Student: What kind of surface does this minibinder cover on YvyF, a flagellar protein from Bacillaceae?

Tutor: A patch of helices and loops where lysines and arginines surround aromatic and polar side chains.

Student: The target sequence is MGEVANCPRCNGIFIKGSSVVCPNCKQKEESDFQAVYTFMRKKQNRTAVVAEIVAKTGVSEERIRQFVKQKRLHPSQFPNLDYPCEKCGTSISEGRICKGCREDITRGVAVDERNKALENRKRAAEKERVSRTYYSVEND

The starting binder, our first template, is SPYLGDFVMLSVDILFDEAEDIPNVTREEFLRLYRRAFAEFNPPDEYGRFLFRVYREIRDNGLDRDDFLERDPEFQRFMREMVRFMRENQ

Backbone model:
């Protein structure tokens, strides 16, 4: 006997069993996955970026990223499923946030604030030094 | 993971697509593609040899890939066995 719950997707009341979402939202999720899968299993579409998948299937970017996070769509199988870090926008292929943002979270706020101030001074100094060296190397 | 079946199906699709790019693909060439496609789990070559037979049957008889794989009982057995193998070896 399952318990009564609110669906986290539509807020509808349902009997929670083996699934944490209501049957209607579960069916929509599976339909969305099949649409994306059918599109991407074609060889010419396997290199599609998320924006192209959205345009061709109508499935939201959020839903596609959910499939990647759930390992239903693997970046190893789809090389252009890069997407922006939710905190800083850096392109990533796994998780919700990049390595740098994850490291910031695992450090405390006080430590993070001190480190950011040090890094800003360090980056300013490095930027000045690297702009002389780095651009010379790139022009070689 | 409840999504290993999705991974296996897509790996098979990728494998078959890559094999189609090789005219008259040999069994050994196919097995190299198979090992690459499933490298994370390193499953036995017996499954690769089975997939080669399935690939050849579809190609040689002009069958619809999706229709054949959906209905073939030996392929459905392969799916169950591969998912079980991956679950036990991760």
């Amino acid at each position: 006997m399952g318990e009564v719950a609110n669906c986290p997707r539509c807020n509808g009341i349902f009997i929670k069993g083996s699934s944490v979402v209501c049957p209607n939202c579960k069916q929509k999720e599976e339909s969305d996955f099949q649409a994306v899968y059918t599109f991407m299993r074609k060889k010419q579409n396997r290199t599609a970026v998320v924006a192209e998948i959205v345009a061709k299937t109508g499935v939201s970017e959020e839903r596609i990223r959910q499939f990647v996070k759930q390992k239903r769509l693997h970046p190893s199988q789809f090389p252009n499923l890069d997407y922006p870090c939710e905190k800083c926008g850096t392109s990533i292929s796994e998780g919700r946030i990049c390595k740098g943002c994850r490291e910031d979270i695992t450090r405390g706020v006080a430590v993070d604030e001190r480190n950011k101030a040090l890094e800003n001074r360090k980056r300013a100094a490095e930027k000045e030094r690297v702009s002389r060296t780095y651009y010379s190397v790139e022009n070689d | 993971s409840p999504y290993l079946g999705d991974f296996v199906m897509l790996s098979v699709d990728i494998l078959f697509d890559e094999a189609e790019d090789i005219p008259n693909v040999t069994r050994e060439e196919f097995l190299r593609l198979y090992r690459r496609a499933f490298a994370e789990f390193n499953p036995p070559d017996e499954y690769g040899r089975f997939l080669f037979r399935v690939y050849r049957e579809i190609r040689d008889n002009g069958l619809d890939r999706d229709d054949f794989l959906e209905r073939d009982p030996e392929f459905q057995r392969f799916m169950r066995e591969m998912v079980r193998f991956m679950r036990e070896n991760q």

Tutor: All structures and binding effects here are computed, so they are plausible guesses rather than measurements.

Student: In the binder's first helix, S11 hydrogen-bonds to target Q77, while D17 touches target K43 and forms a salt bridge with R46. How would S11→Q with D17→K change the interaction?

Tutor: It is predicted to weaken it greatly, leaving no reliable placement from which to read new contacts. Lysine probably repels those basic neighbours, though the longer side chain at 11 may also matter.

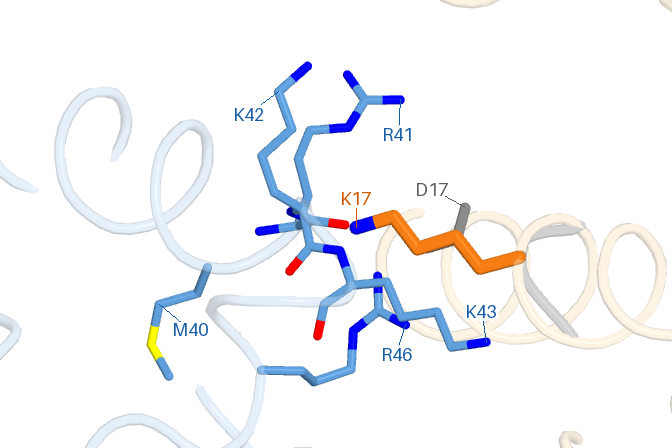
D17→K overlaid on the template's pose near target K43 and R46, with the old side chain gray, the new one orange and target residues blue. Only one of the repeated predictions is pictured each time, with dashes for its possible hydrogen bonds; the discussion ignores those that don't recur across predictions.

Student: Binder R65, in the fourth helix, lies near the like charge of target R41. Up, down or flat after R65→E?

Tutor: Down, in the prediction, with an uncertain pose. Removing repulsion ought to help, so the contacts don't explain this.

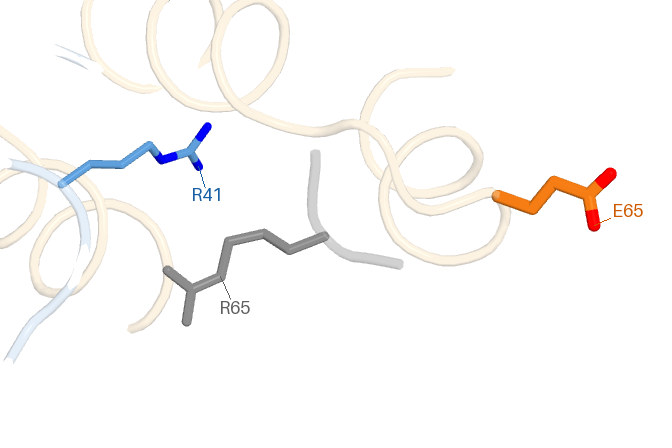
R65→E overlaid on the template's pose near target R41.

Student: Binder D21 forms a salt bridge with target K43. How does D21→N stack up against the template?

Tutor: Behind it on predicted binding, and its placement is doubtful. Asparagine keeps the size but loses the charge, which suggests the charge matters.

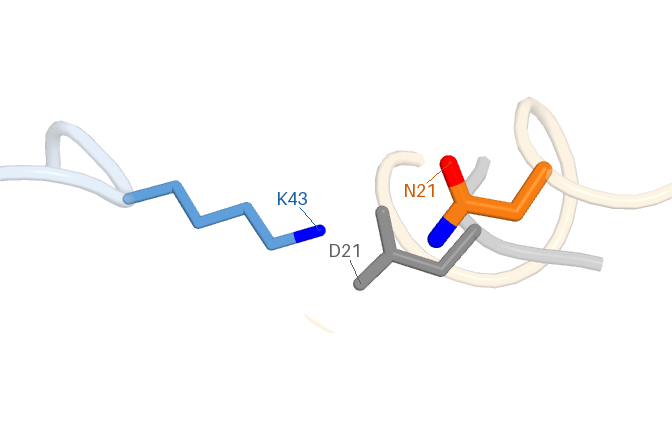
D21→N beside target K43.

Student: Binder F7 rests against target H74 and Q77, hydrogen-bonding to Q77 through backbone. Binder I14 touches target R46 and Q77. What follows from F7→T with I14→T?

Tutor: Decline, and a steep one, the prediction says. No clear pose emerges. Both changes shrink nonpolar side chains, probably costing packing.

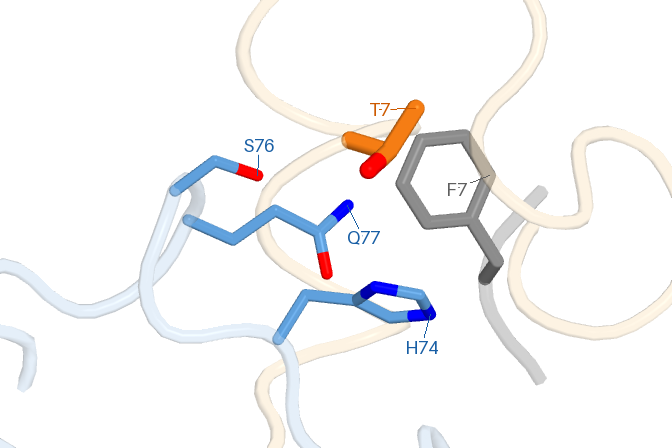
F7→T overlaid on the template's pose near target H74, S76 and Q77.

Student: Binder Y3, in a loop, lies against target Q70 and R72. What would Y3→H do together with D17→M, at the contact with target K43 and R46?

Tutor: They are expected to weaken binding, and the new contacts are uncertain. Histidine offers a smaller ring and methionine has no polar end. Either could be responsible.

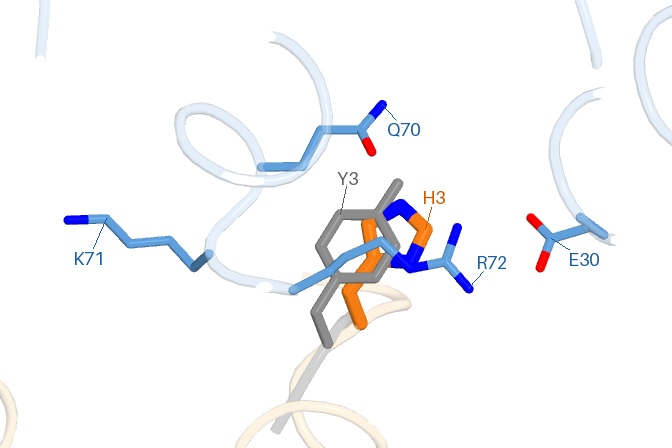
Y3→H near target Q70, K71 and R72.

Student: Binder D13 hydrogen-bonds to target Y37 and pairs with R41. Does binding rise, fall or hold with D13→N plus I14→V, next to target R46 and Q77?

Tutor: Predicted binding falls, without a dependable pose. Losing the salt bridge or trimming the packing at 14 could account for it.

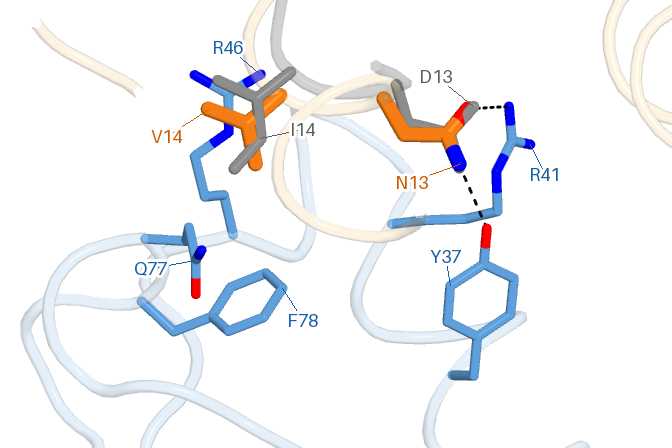
D13→N and I14→V among target Y37, R41, R46, Q77 and F78.

Student: How does S11→N alone, at the hydrogen bond to target Q77, compare with the template?

Tutor: It trails in computed binding, with its position unresolved. Asparagine can hydrogen-bond too, but both amides tried here may be too long for serine's geometry.

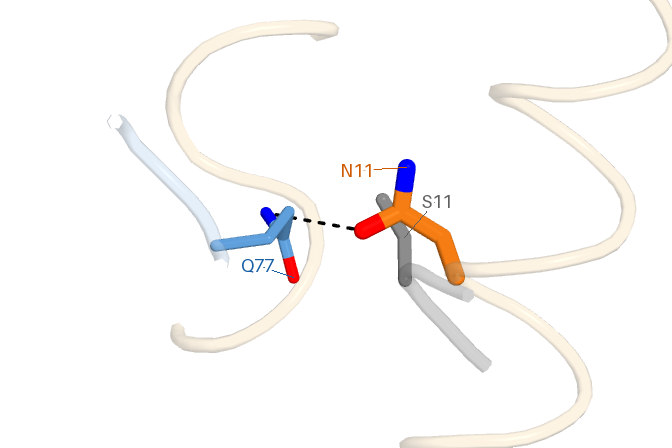
S11→N beside target Q77.

Student: Binder D13 contacts target Y37 and R41, and D21 pairs with target K43. A verdict on D13→R with D21→Y?

Tutor: Decline, predicted to be large, with no trustworthy docking. Both acids disappear and a positive charge lands near target R41, a plausible combined cause.

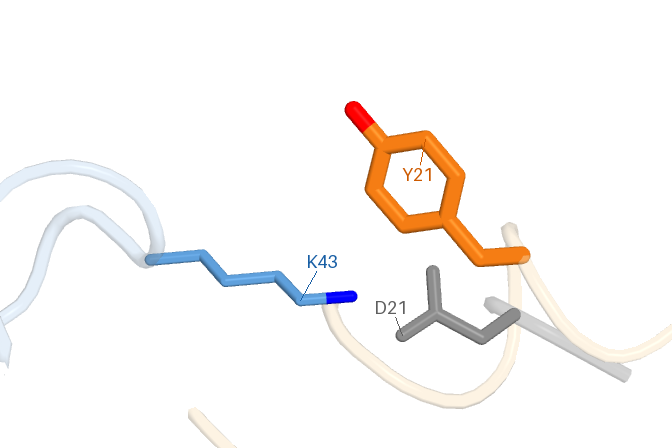
D21→Y overlaid on the template's pose near target K43.

Student: How would I14→V, beside target R46 and Q77, affect the interaction when paired with R65→Y, near target R41?

Tutor: It would weaken it sharply, by prediction, and the arrangement is unclear. Valine may underfill its site. Both replacements of binder R65 appear in poorer variants, but the blame here can't be divided.

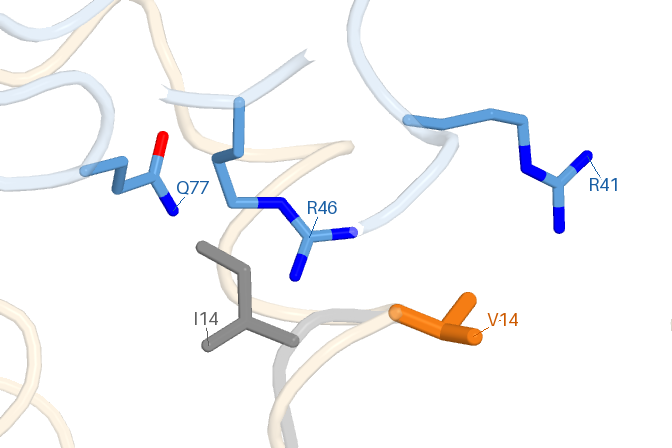
I14→V overlaid on the template's pose near target R41, R46 and Q77.

Student: Up, down or flat for F7→T by itself, where the ring meets target H74 and Q77?

Tutor: Modelled binding goes down, and the pose is unreliable. Threonine probably cannot replace the ring's broad contact. The drop is smaller than with I14→T added, suggesting that change has its own cost.

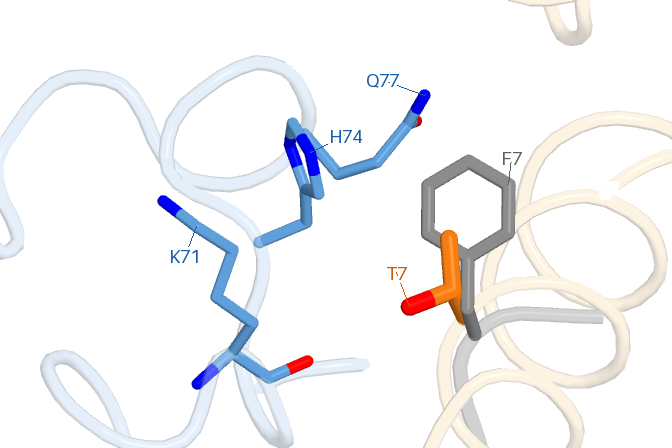
F7→T near target K71, H74 and Q77.

Student: Where does Y3→D stand against the template, whose tyrosine touches target Q70 and R72?

Tutor: Behind it in predicted binding, with no settled placement. An acid might seem to suit target R72, but apparently it doesn't make up for the lost ring.

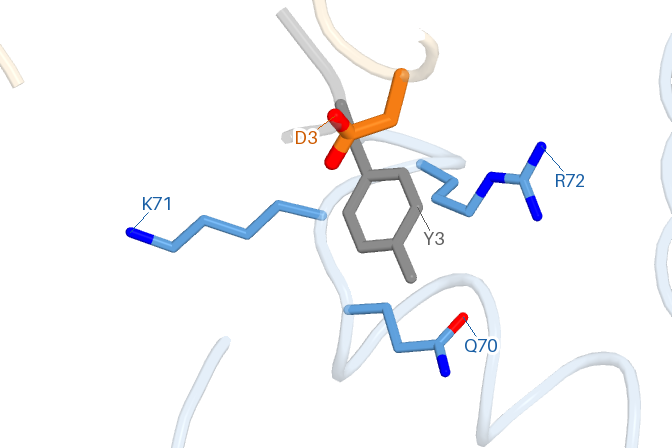
Y3→D near target Q70, K71 and R72.

Student: And a word for Y3→R, at that same contact with target Q70 and R72?

Tutor: Decline is the prediction, again without clear contacts. Histidine, aspartate and arginine all appear in weaker variants, so tyrosine's broad ring probably matters more than charge.

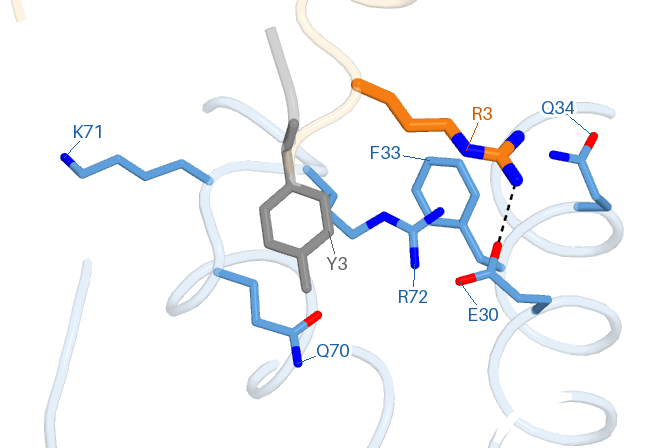
Y3→R near target F33, Q70, K71 and R72.

Student: Binder I14 touches target R46 and Q77, and D17 meets target K43 and R46. How would I14→F with D17→Q change the interaction?

Tutor: It is predicted to strengthen it greatly, and this becomes the template. Binder F14 nestles against target R41, R46 and F78. Binder Q17 gives up the salt bridge but still touches target K43 and hydrogen-bonds to the backbone of R41 and K43. Binder L10 loses its contact with target Q77.

The ring likely fills space that smaller residues leave open, while the amide suits exposed backbone. Neither change is tested alone, so neither can claim the gain.

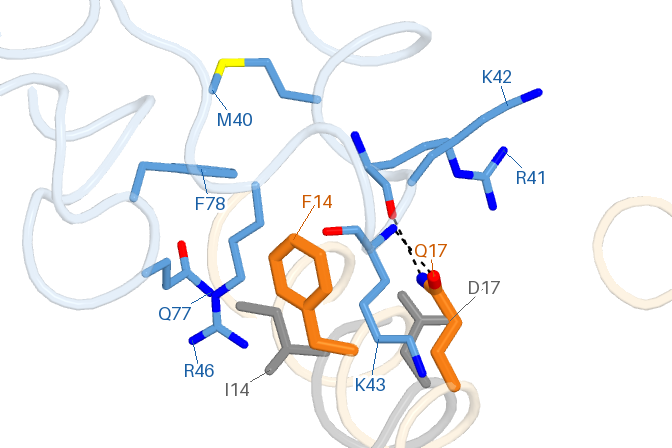
I14→F and D17→Q among target R41, K43, R46 and F78.

Student: From this new template, which way does binding move with Q17→R, at those backbone bonds to target R41 and K43?

Tutor: Far down, as computed, with no credible pose. Arginine probably disrupts those bonds and, like lysine earlier, brings positive charge to a basic patch.

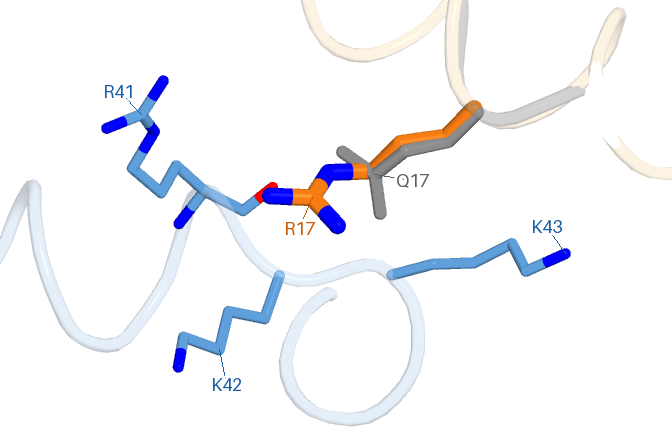
Q17→R overlaid on the template's pose near target R41, K42 and K43.

Student: In this template, binder E18 forms a salt bridge with target R46. How does E18→L stack up?

Tutor: Far behind on predicted binding, and its placement is uncertain. Leucine cannot pair with arginine, which may explain the loss.

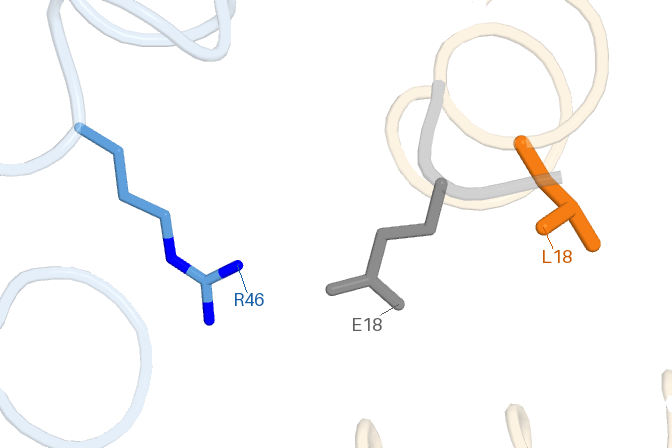
E18→L overlaid on the template's pose near target R46.

Student: Binder L10 sits against target Y37, R41 and F78. What comes of L10→F?

Tutor: Improvement, predicted to be large, so the change is kept. F10 retains those neighbours and also reaches target F33, M40 and L73. The bigger ring seems to fill a mostly hydrophobic pocket more completely.

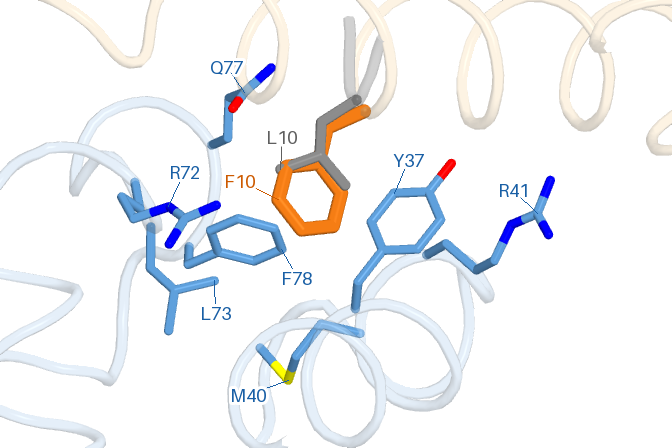
L10→F among target Y37, M40, R41, L73 and F78.

Student: Which design is best overall?

Tutor: The one carrying L10→F, I14→F and D17→Q. It is predicted to bind far better than the start, with a confidently modelled interface. Its sequence is SPYLGDFVMFSVDFLFQEAEDIPNVTREEFLRLYRRAFAEFNPPDEYGRFLFRVYREIRDNGLDRDDFLERDPEFQRFMREMVRFMRENQ

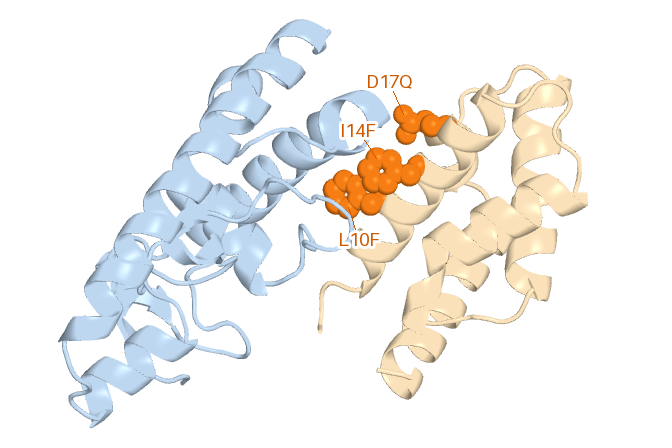
The final complex, with the target pale blue, the binder pale orange and side chains that differ from the start as orange spheres.

Student: So what does this target want from a binder?

Tutor: The predictions favor an aromatic core along the binder's first helix: F10 in the pocket around target Y37, M40 and F78, F14 against target R41 and R46, and F7 by target H74 and Q77. Binder Y3 extends that surface to target Q70 and R72.

Around the core, they favor a small S11 for target Q77 and a neutral Q17 for the backbone of target R41 and K43. Acids meet the target's bases: binder D13 and D66 pair with R41, D21 with K43, and D6 with R72, though D6 and D66 are never varied. Binder E18 and R65 also seem worth keeping, although E18's salt bridge is absent from the final model and R65's role is unexplained.

The predictions argue against shrinking the nonpolar side chains, lengthening 11, removing the acids at 13, 18 or 21, and placing positive charge at 13 or 17.